# Shaping a minibinder for a bacterial multidrug transporter

An arginine reaches out from a helix of this target, a bacterial multidrug transporter, offering a binder both a positive charge and a long stem to lean against. Nearby, a target strand presents its backbone for hydrogen bonding.

Target sequence: MDISKKDWKLFRERLSGWQENYMEGLVKEYANFLNDDKKPASEKFWELEKRIKEDKRHPGVVMELKKSEVIWDIVRLIRLKVTTYDDLSDFSDELQNEVKRILEMSR

Starting minibinder, 86 residues: MKFEDIDEVLLYAEELLNKNGYELEWSWVISPSGNPNILQIYLYKGGELKESKAFEFKSEDIAKIIDGLKEYYDEIIEFVEEVVAQ

Computed backbone of the complex, before any changes:
């Protein structure tokens, strides 16, 4: 699916803000398990390393983009709760309708 | 030559490459931490990958991460011009 030049530019402008919000949630999760006084410090250290290693592959942390894949990328970001459908309000109606159509289909 | 944004740079590069039998493709790796932020470009001729180059970029403003490519506009153009001149 090919999107407008305007929607492509807007997506690149918005993605980092969506990712920042997602990473705020991750940092809160890390802080919560690090504050568990019932676990040894060494276990928390290695659990943190494991979580970061896994999370840095998440689209909410880092994402490879191509213009032709933006509709599918947005759908994936919504399904992963990095962003919401309502966050698409400034995008074109065509983009919003296509994303909605895909979200309503079976996975 | 003065470019307003990276899309103008890529359009100019693509036009120059197309005139010389190349096809330009690119991909973006984006992260708000500035690590890794990468523009990767790929130059194909006859459907075969001939050249590629990565441009790592950073921005102090996470809302304007793409602006971190401004320092590379000339380098991108020079790279493309060098490939065409081969």
């Amino acid at each position: 699916m090919d999107i407008s030049k305007k929607d492509w530019k807007l997506f690149r402008e918005r993605l980092s803000g969506w990712q920042e919000n997602y990473m705020e949630g991750l940092v809160k999760e890390y802080a919560n398990f690090l504050n568990d006084d019932k676990k040894p410090a060494s276990e928390k250290f290695w659990e943190l390393e494991k979580r970061i290693k896994e999370d840095k592959r998440h689209p909410g942390v880092v994402m490879e983009l191509k213009k032709s894949e933006v509709i599918w990328d947005i759908v994936r970001l919504i399904r992963l709760k990095v962003t919401t459908y309502d966050d698409l309000s400034d995008f074109s109606d065509e983009l919003q309708n296509e994303v909605k159509r895909i979200l309503e289909m079976s996975r | 030559m003065k470019f307003e944004d990276i899309d103008e740079v890529l359009l100019y590069a693509e036009e120059l490459l197309n005139k010389n039998g190349y096809e330009l493709e690119w991909s973006w790796v984006i992260s708000p931490s500035g690590n890794p932020n990468i523009l990767q470009i790929y130059l194909y001729k006859g459907g075969e990958l001939k050249e590629s180059k990565a441009f790592e970029f950073k921005s102090e403003d996470i809302a304007k991460i793409i602006d971190g490519l401004k320092e590379y506009y000339d380098e991108i153009i020079e790279f493309v011009e060098e490939v065409v001149a081969q």

That arginine is the target's R12. It forms a salt bridge with binder D7 and touches binder W28 and I66. The binder's first strand pairs with target M63 and L65, while its loops meet the helical surface from S16 to M23.

All structures and binding effects here are model predictions, and experiments might show something different. Each design is compared with the parent sequence, meaning the best one so far.

## D7I

Problem: What does D7I do in the binder's first helix?

Solution: It scores far below the parent sequence. The aspartate pairs with target R12, whereas the isoleucine design has no reliable placement on the target. A purely hydrophobic side chain probably suits this charged neighborhood poorly.

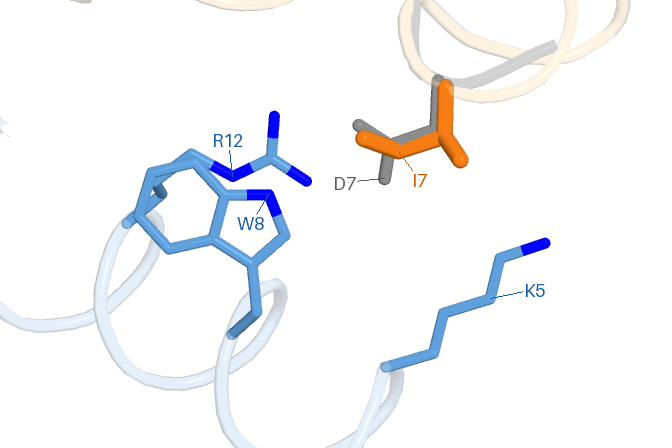
D7I overlaid on the parent's pose near target K5, W8 and R12, with the old side chain gray, the new one orange and target residues blue. In every panel, a dashed line is a polar contact in that particular model; the text goes by what most predictions agree on, which may be fewer bonds.

## D5L

Problem: How does the binder loop edit D5L fare?

Solution: It is predicted to destabilize the complex severely. Leucine cannot reproduce the aspartate's salt bridge with target K9, and the binding arrangement becomes uncertain. That charge pair may help position the binder.

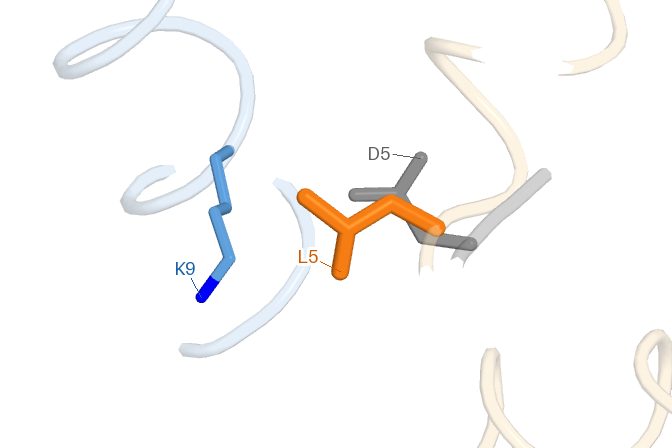
D5L beside target K9.

## W28F

Problem: What follows when W28F shrinks an aromatic side chain on the binder's first strand?

Solution: The design scores above the parent sequence, and W28F is carried forward. Tryptophan rests against target W8, R12 and L65. Phenylalanine keeps the W8 contact and the backbone hydrogen bond to L65. The smaller ring may fit more comfortably, though the contacts alone do not explain the gain.

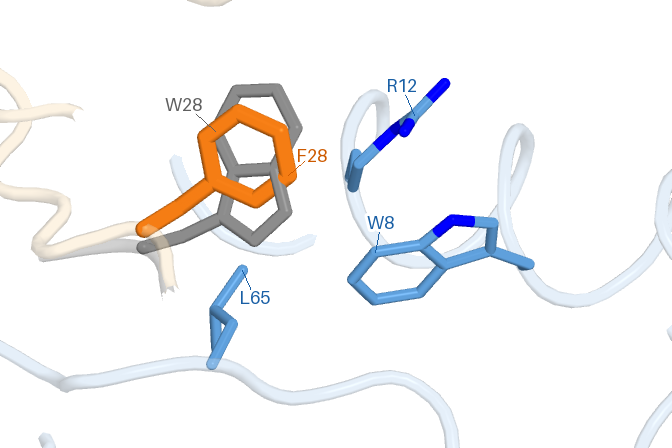
W28F among target W8, R12 and L65.

## P32R, I62E and A63G

Problem: What do P32R, I62E and A63G do together in the binder's loops?

Solution: They are predicted to destabilize the complex. Binder R32 gains a salt bridge to target E20 and a backbone bond to V61, but binder E62 brings a like charge close to E20. Binder I30 and S31 also lose their hydrogen bonds to target Q19 and V61. Binder position 63 only grazes target E13 either way. Repulsion and a shifted loop are plausible causes, but no edit is isolated.

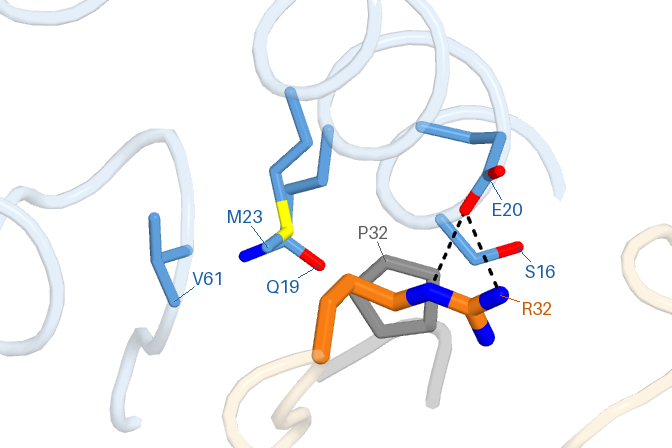
P32R with target Q19, E20, M23 and V61.

## D7I with F28 in place

Problem: How does D7I behave now that the binder carries F28?

Solution: Again it scores far below the parent sequence. Isoleucine removes the charge that pairs with target R12, and no convincing bound arrangement emerges, suggesting the same need for polarity.

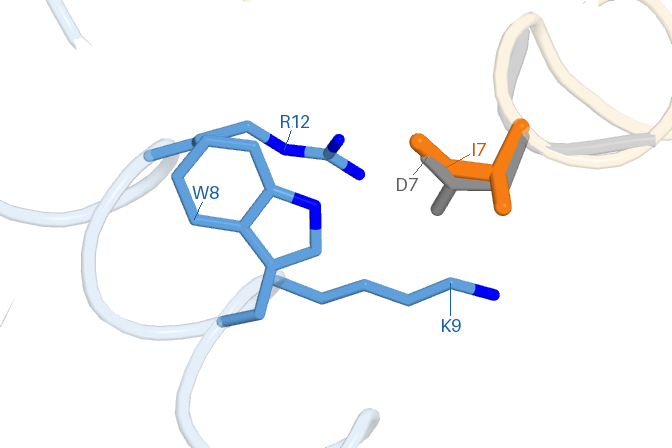
D7I overlaid on the parent's pose near target W8, K9 and R12.

## D5N, I30L and I62P

Problem: What comes of combining D5N, I30L and I62P?

Solution: Strong destabilization is predicted. Binder N5 loses the salt bridge to target K9. Binder P62 keeps a backbone bond to target S16 but stops packing against S16 and E20, and binder P32 also leaves E20. On the strand, L30 preserves isoleucine's contacts, so suspicion falls on the loop edits, without proof.

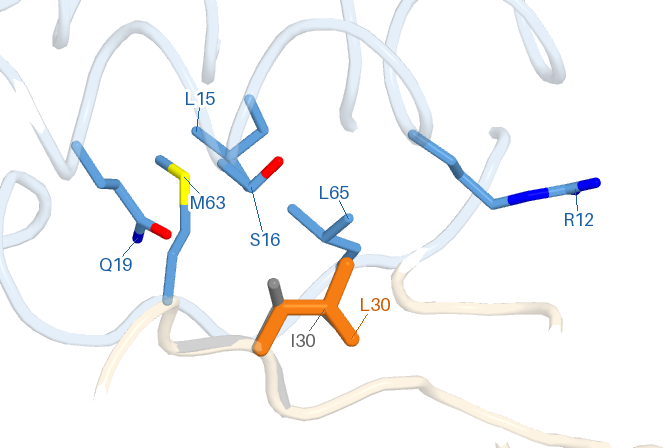
I30L with target L15, Q19, M63 and L65.

## I66Y

Problem: What does I66Y change on the binder's second helix?

Solution: It scores about level with the parent sequence, which stays. Tyrosine lies against target R12 as isoleucine does. Elsewhere, binder F28 picks up target L65 while binder I62 stops packing against target S16, perhaps an even trade.

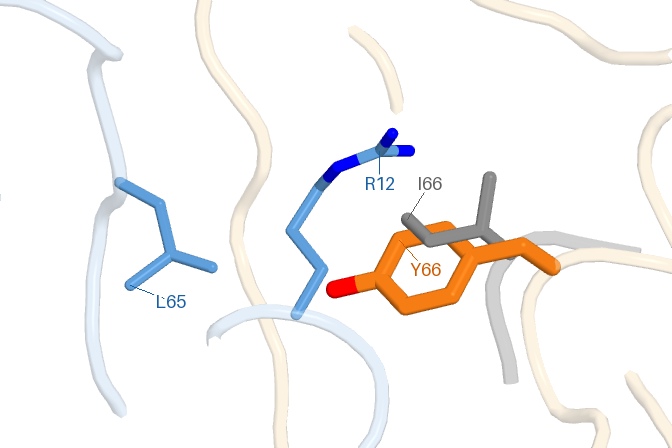
I66Y near target R12 and L65.

## I6N

Problem: How does the binder's first helix respond to I6N?

Solution: The design scores far below the parent sequence and has no dependable docking position. Isoleucine only brushes target R12, so direct contacts explain little. It may instead support the binder's own fold in a way polar asparagine cannot.

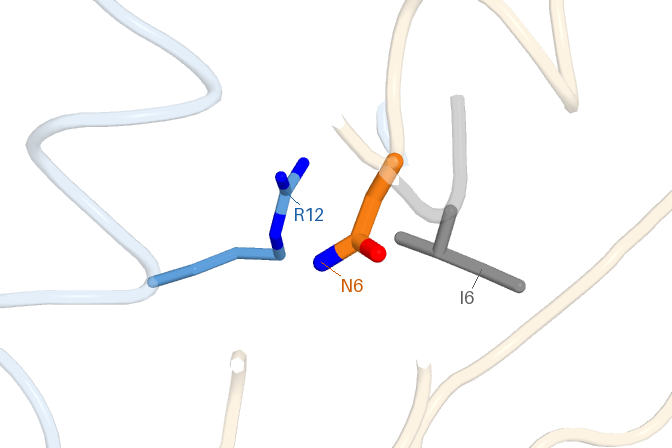
I6N beside target R12.

## D7S, P32R and I62T

Problem: Where do D7S, P32R and I62T take the design?

Solution: Far below the parent sequence, with no trustworthy placement. The edits remove the acid facing target R12, the proline against Q19, E20 and M23, and the isoleucine against S16 and E20. Their separate costs cannot be untangled.

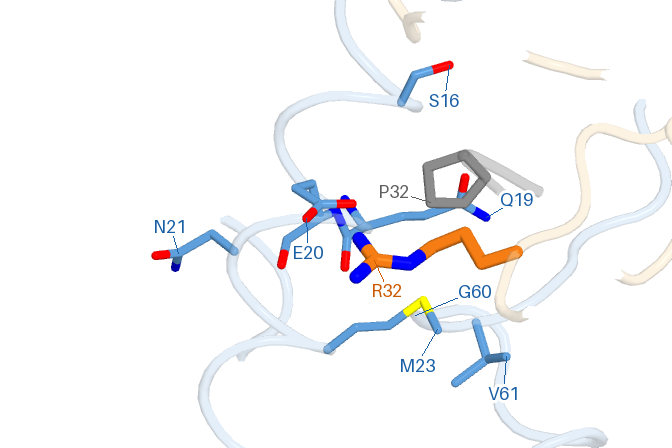
P32R overlaid on the parent's pose near target Q19, E20, M23 and V61.

## L11D, Q40K and I66Y

Problem: What is the joint effect of L11D, Q40K and I66Y?

Solution: They are predicted to stabilize the complex, and all three join the parent sequence. On the binder's first helix, L11 has no lasting target contact, but D11 forms a salt bridge with target K5. On the second strand, Q40 scarcely reaches target E64, but K40 pairs with it. Binder Y66 stays against target R12, while binder I65 loses touch with target S16. Since I66Y alone is neutral, the new charge pairs probably supply the gain, though neither is tested separately.

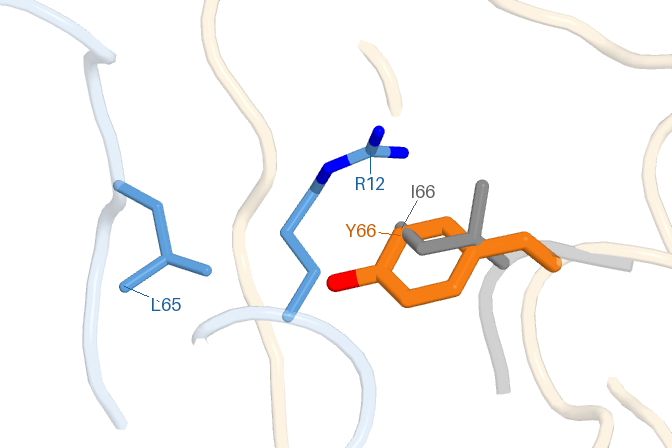
I66Y in the combined design, near target R12 and L65.

## P32Y

Problem: What happens when P32Y puts an aromatic ring in the loop after the binder's first strand?

Solution: The design scores far below the parent sequence. Tyrosine keeps proline's contacts with target Q19 and M23, reaches S16 and hydrogen bonds to Q19. However, binder I30 loses its packing against target L15 and its backbone bonds to Q19 and M63. Compact, rigid proline probably helps keep the neighboring strand seated.

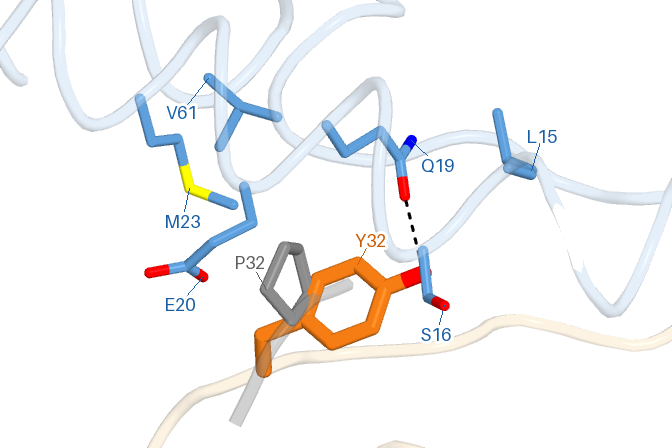
P32Y with target L15, S16, Q19 and M23.

## D7Q

Problem: How does D7Q, an amide in place of an acid, compare?

Solution: Predicted stability is essentially unchanged, and the parent sequence keeps D7. Glutamine gives up the salt bridge to target R12 but touches and hydrogen bonds to W8, while binder D5 takes over pairing with R12. Binder D11 loses its bridge to target K5, and F28 its contact with R12. Unlike isoleucine, glutamine can apparently find a polar partner, at least in this parent sequence.

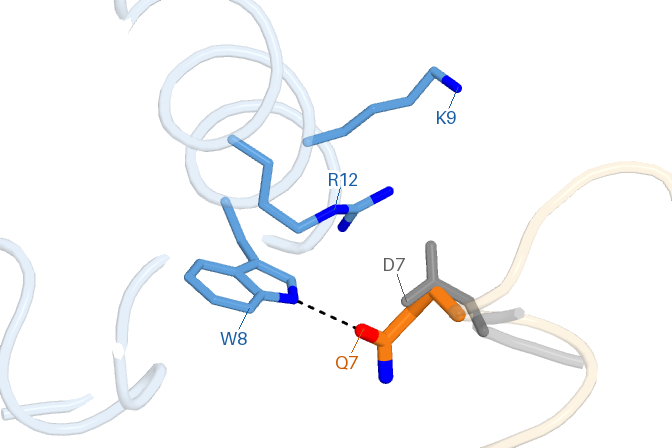
D7Q among target W8, K9 and R12.

## I62P

Problem: What does the loop edit I62P do alone?

Solution: It scores roughly even with the parent sequence and is not kept. Isoleucine rests on target S16 and E20, while proline only skims S16. That packing seems dispensable here, which hints that I62P is not the main liability in its earlier combination with D5N and I30L.

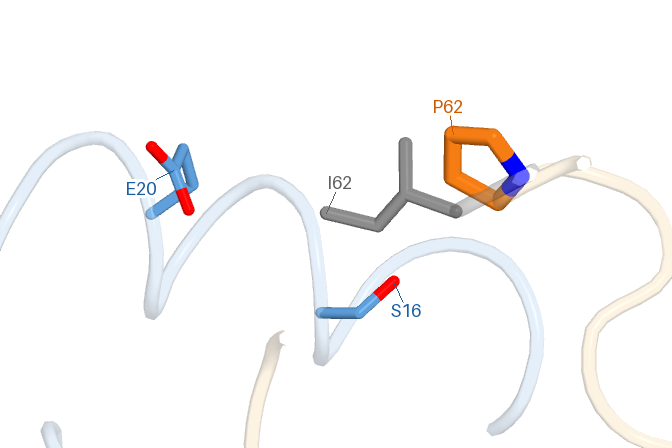
I62P near target S16 and E20.

## V29F

Problem: How does V29F play out on the binder's first strand?

Solution: It is predicted to destabilize the complex. Both side chains touch target E64, but with phenylalanine the salt bridge from binder K40 to E64 disappears. The ring may crowd the lysine away.

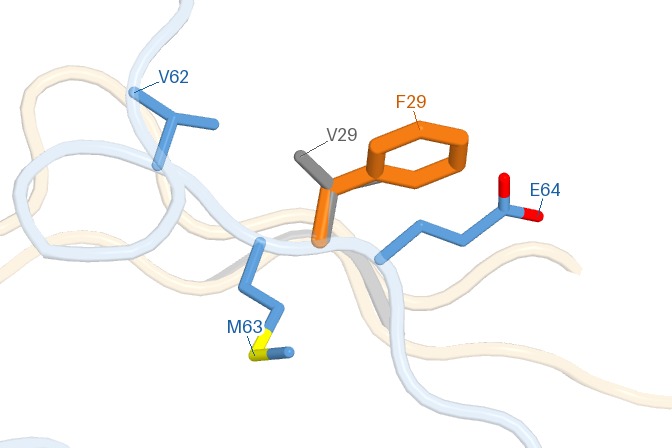
V29F beside target V62, M63 and E64.

## I30F

Problem: What about I30F, one position along?

Solution: This design scores far below the parent sequence, and its bound position is unresolved. Isoleucine nestles against target L15 and L65 while its backbone bonds to Q19 and M63. Leucine preserves those contacts, so phenylalanine is probably too bulky for the space.

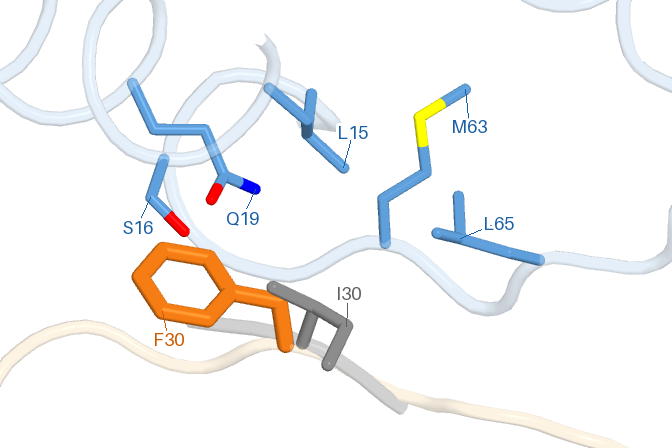
I30F overlaid on the parent's pose near target L15, Q19, M63 and L65.

## L24P

Problem: What results from L24P, early in the binder's first strand?

Solution: It scores above the parent sequence and is kept. Neither leucine nor proline holds a contact with the target. However, neighboring binder E25 now packs against target K66 and forms a salt bridge with it, and binder Y66 hydrogen bonds to the backbone of target R12. Binder I30 loses contact with target L65. Proline may act indirectly, shaping the backbone so that E25 faces its partner.

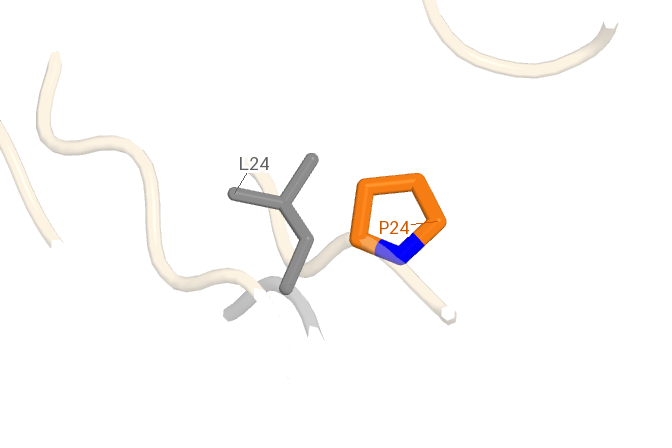
L24P, with no target residue close enough to draw.

## What this target wants

The best design carries L11D, L24P, W28F, Q40K and I66Y, and scores far above the start with a confidently predicted interface.

Final sequence: MKFEDIDEVLDYAEELLNKNGYEPEWSFVISPSGNPNILKIYLYKGGELKESKAFEFKSEDIAKIYDGLKEYYDEIIEFVEEVVAQ

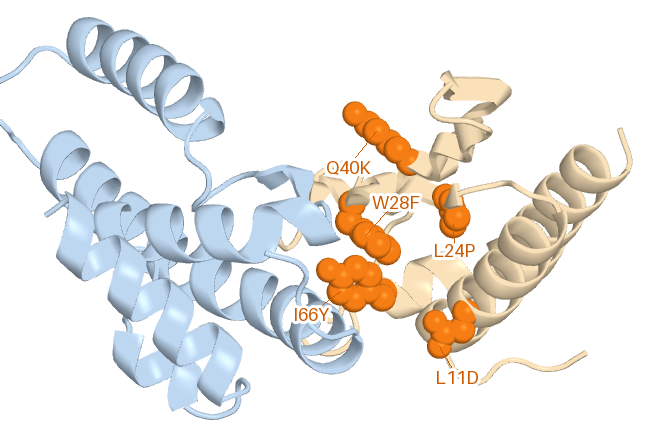
The final complex, with the target pale blue, the binder pale orange and side chains that differ from the start as orange spheres.

The predictions favor a binder strand whose backbone pairs with target L65 and M63 through positions 28 and 30. Moderate size suits this stretch: phenylalanine over tryptophan at 28, valine at 29, an aliphatic side chain at 30 and proline in the loop at 32. Aromatic rings at 29, 30 or 32 are disfavored, even when they add contacts.

Around that strand, the predictions favor complementary charges: binder D5, D7 and D11 facing target K9, R12 and K5, binder K40 facing target E64, and binder E25 facing target K66, apparently helped by proline at 24. Binder position 7 tolerates glutamine, 62 tolerates proline, and 66 accepts isoleucine or tyrosine. They argue against hydrophobic replacements at 5 and 7, and against a polar residue at 6, however little it touches the target.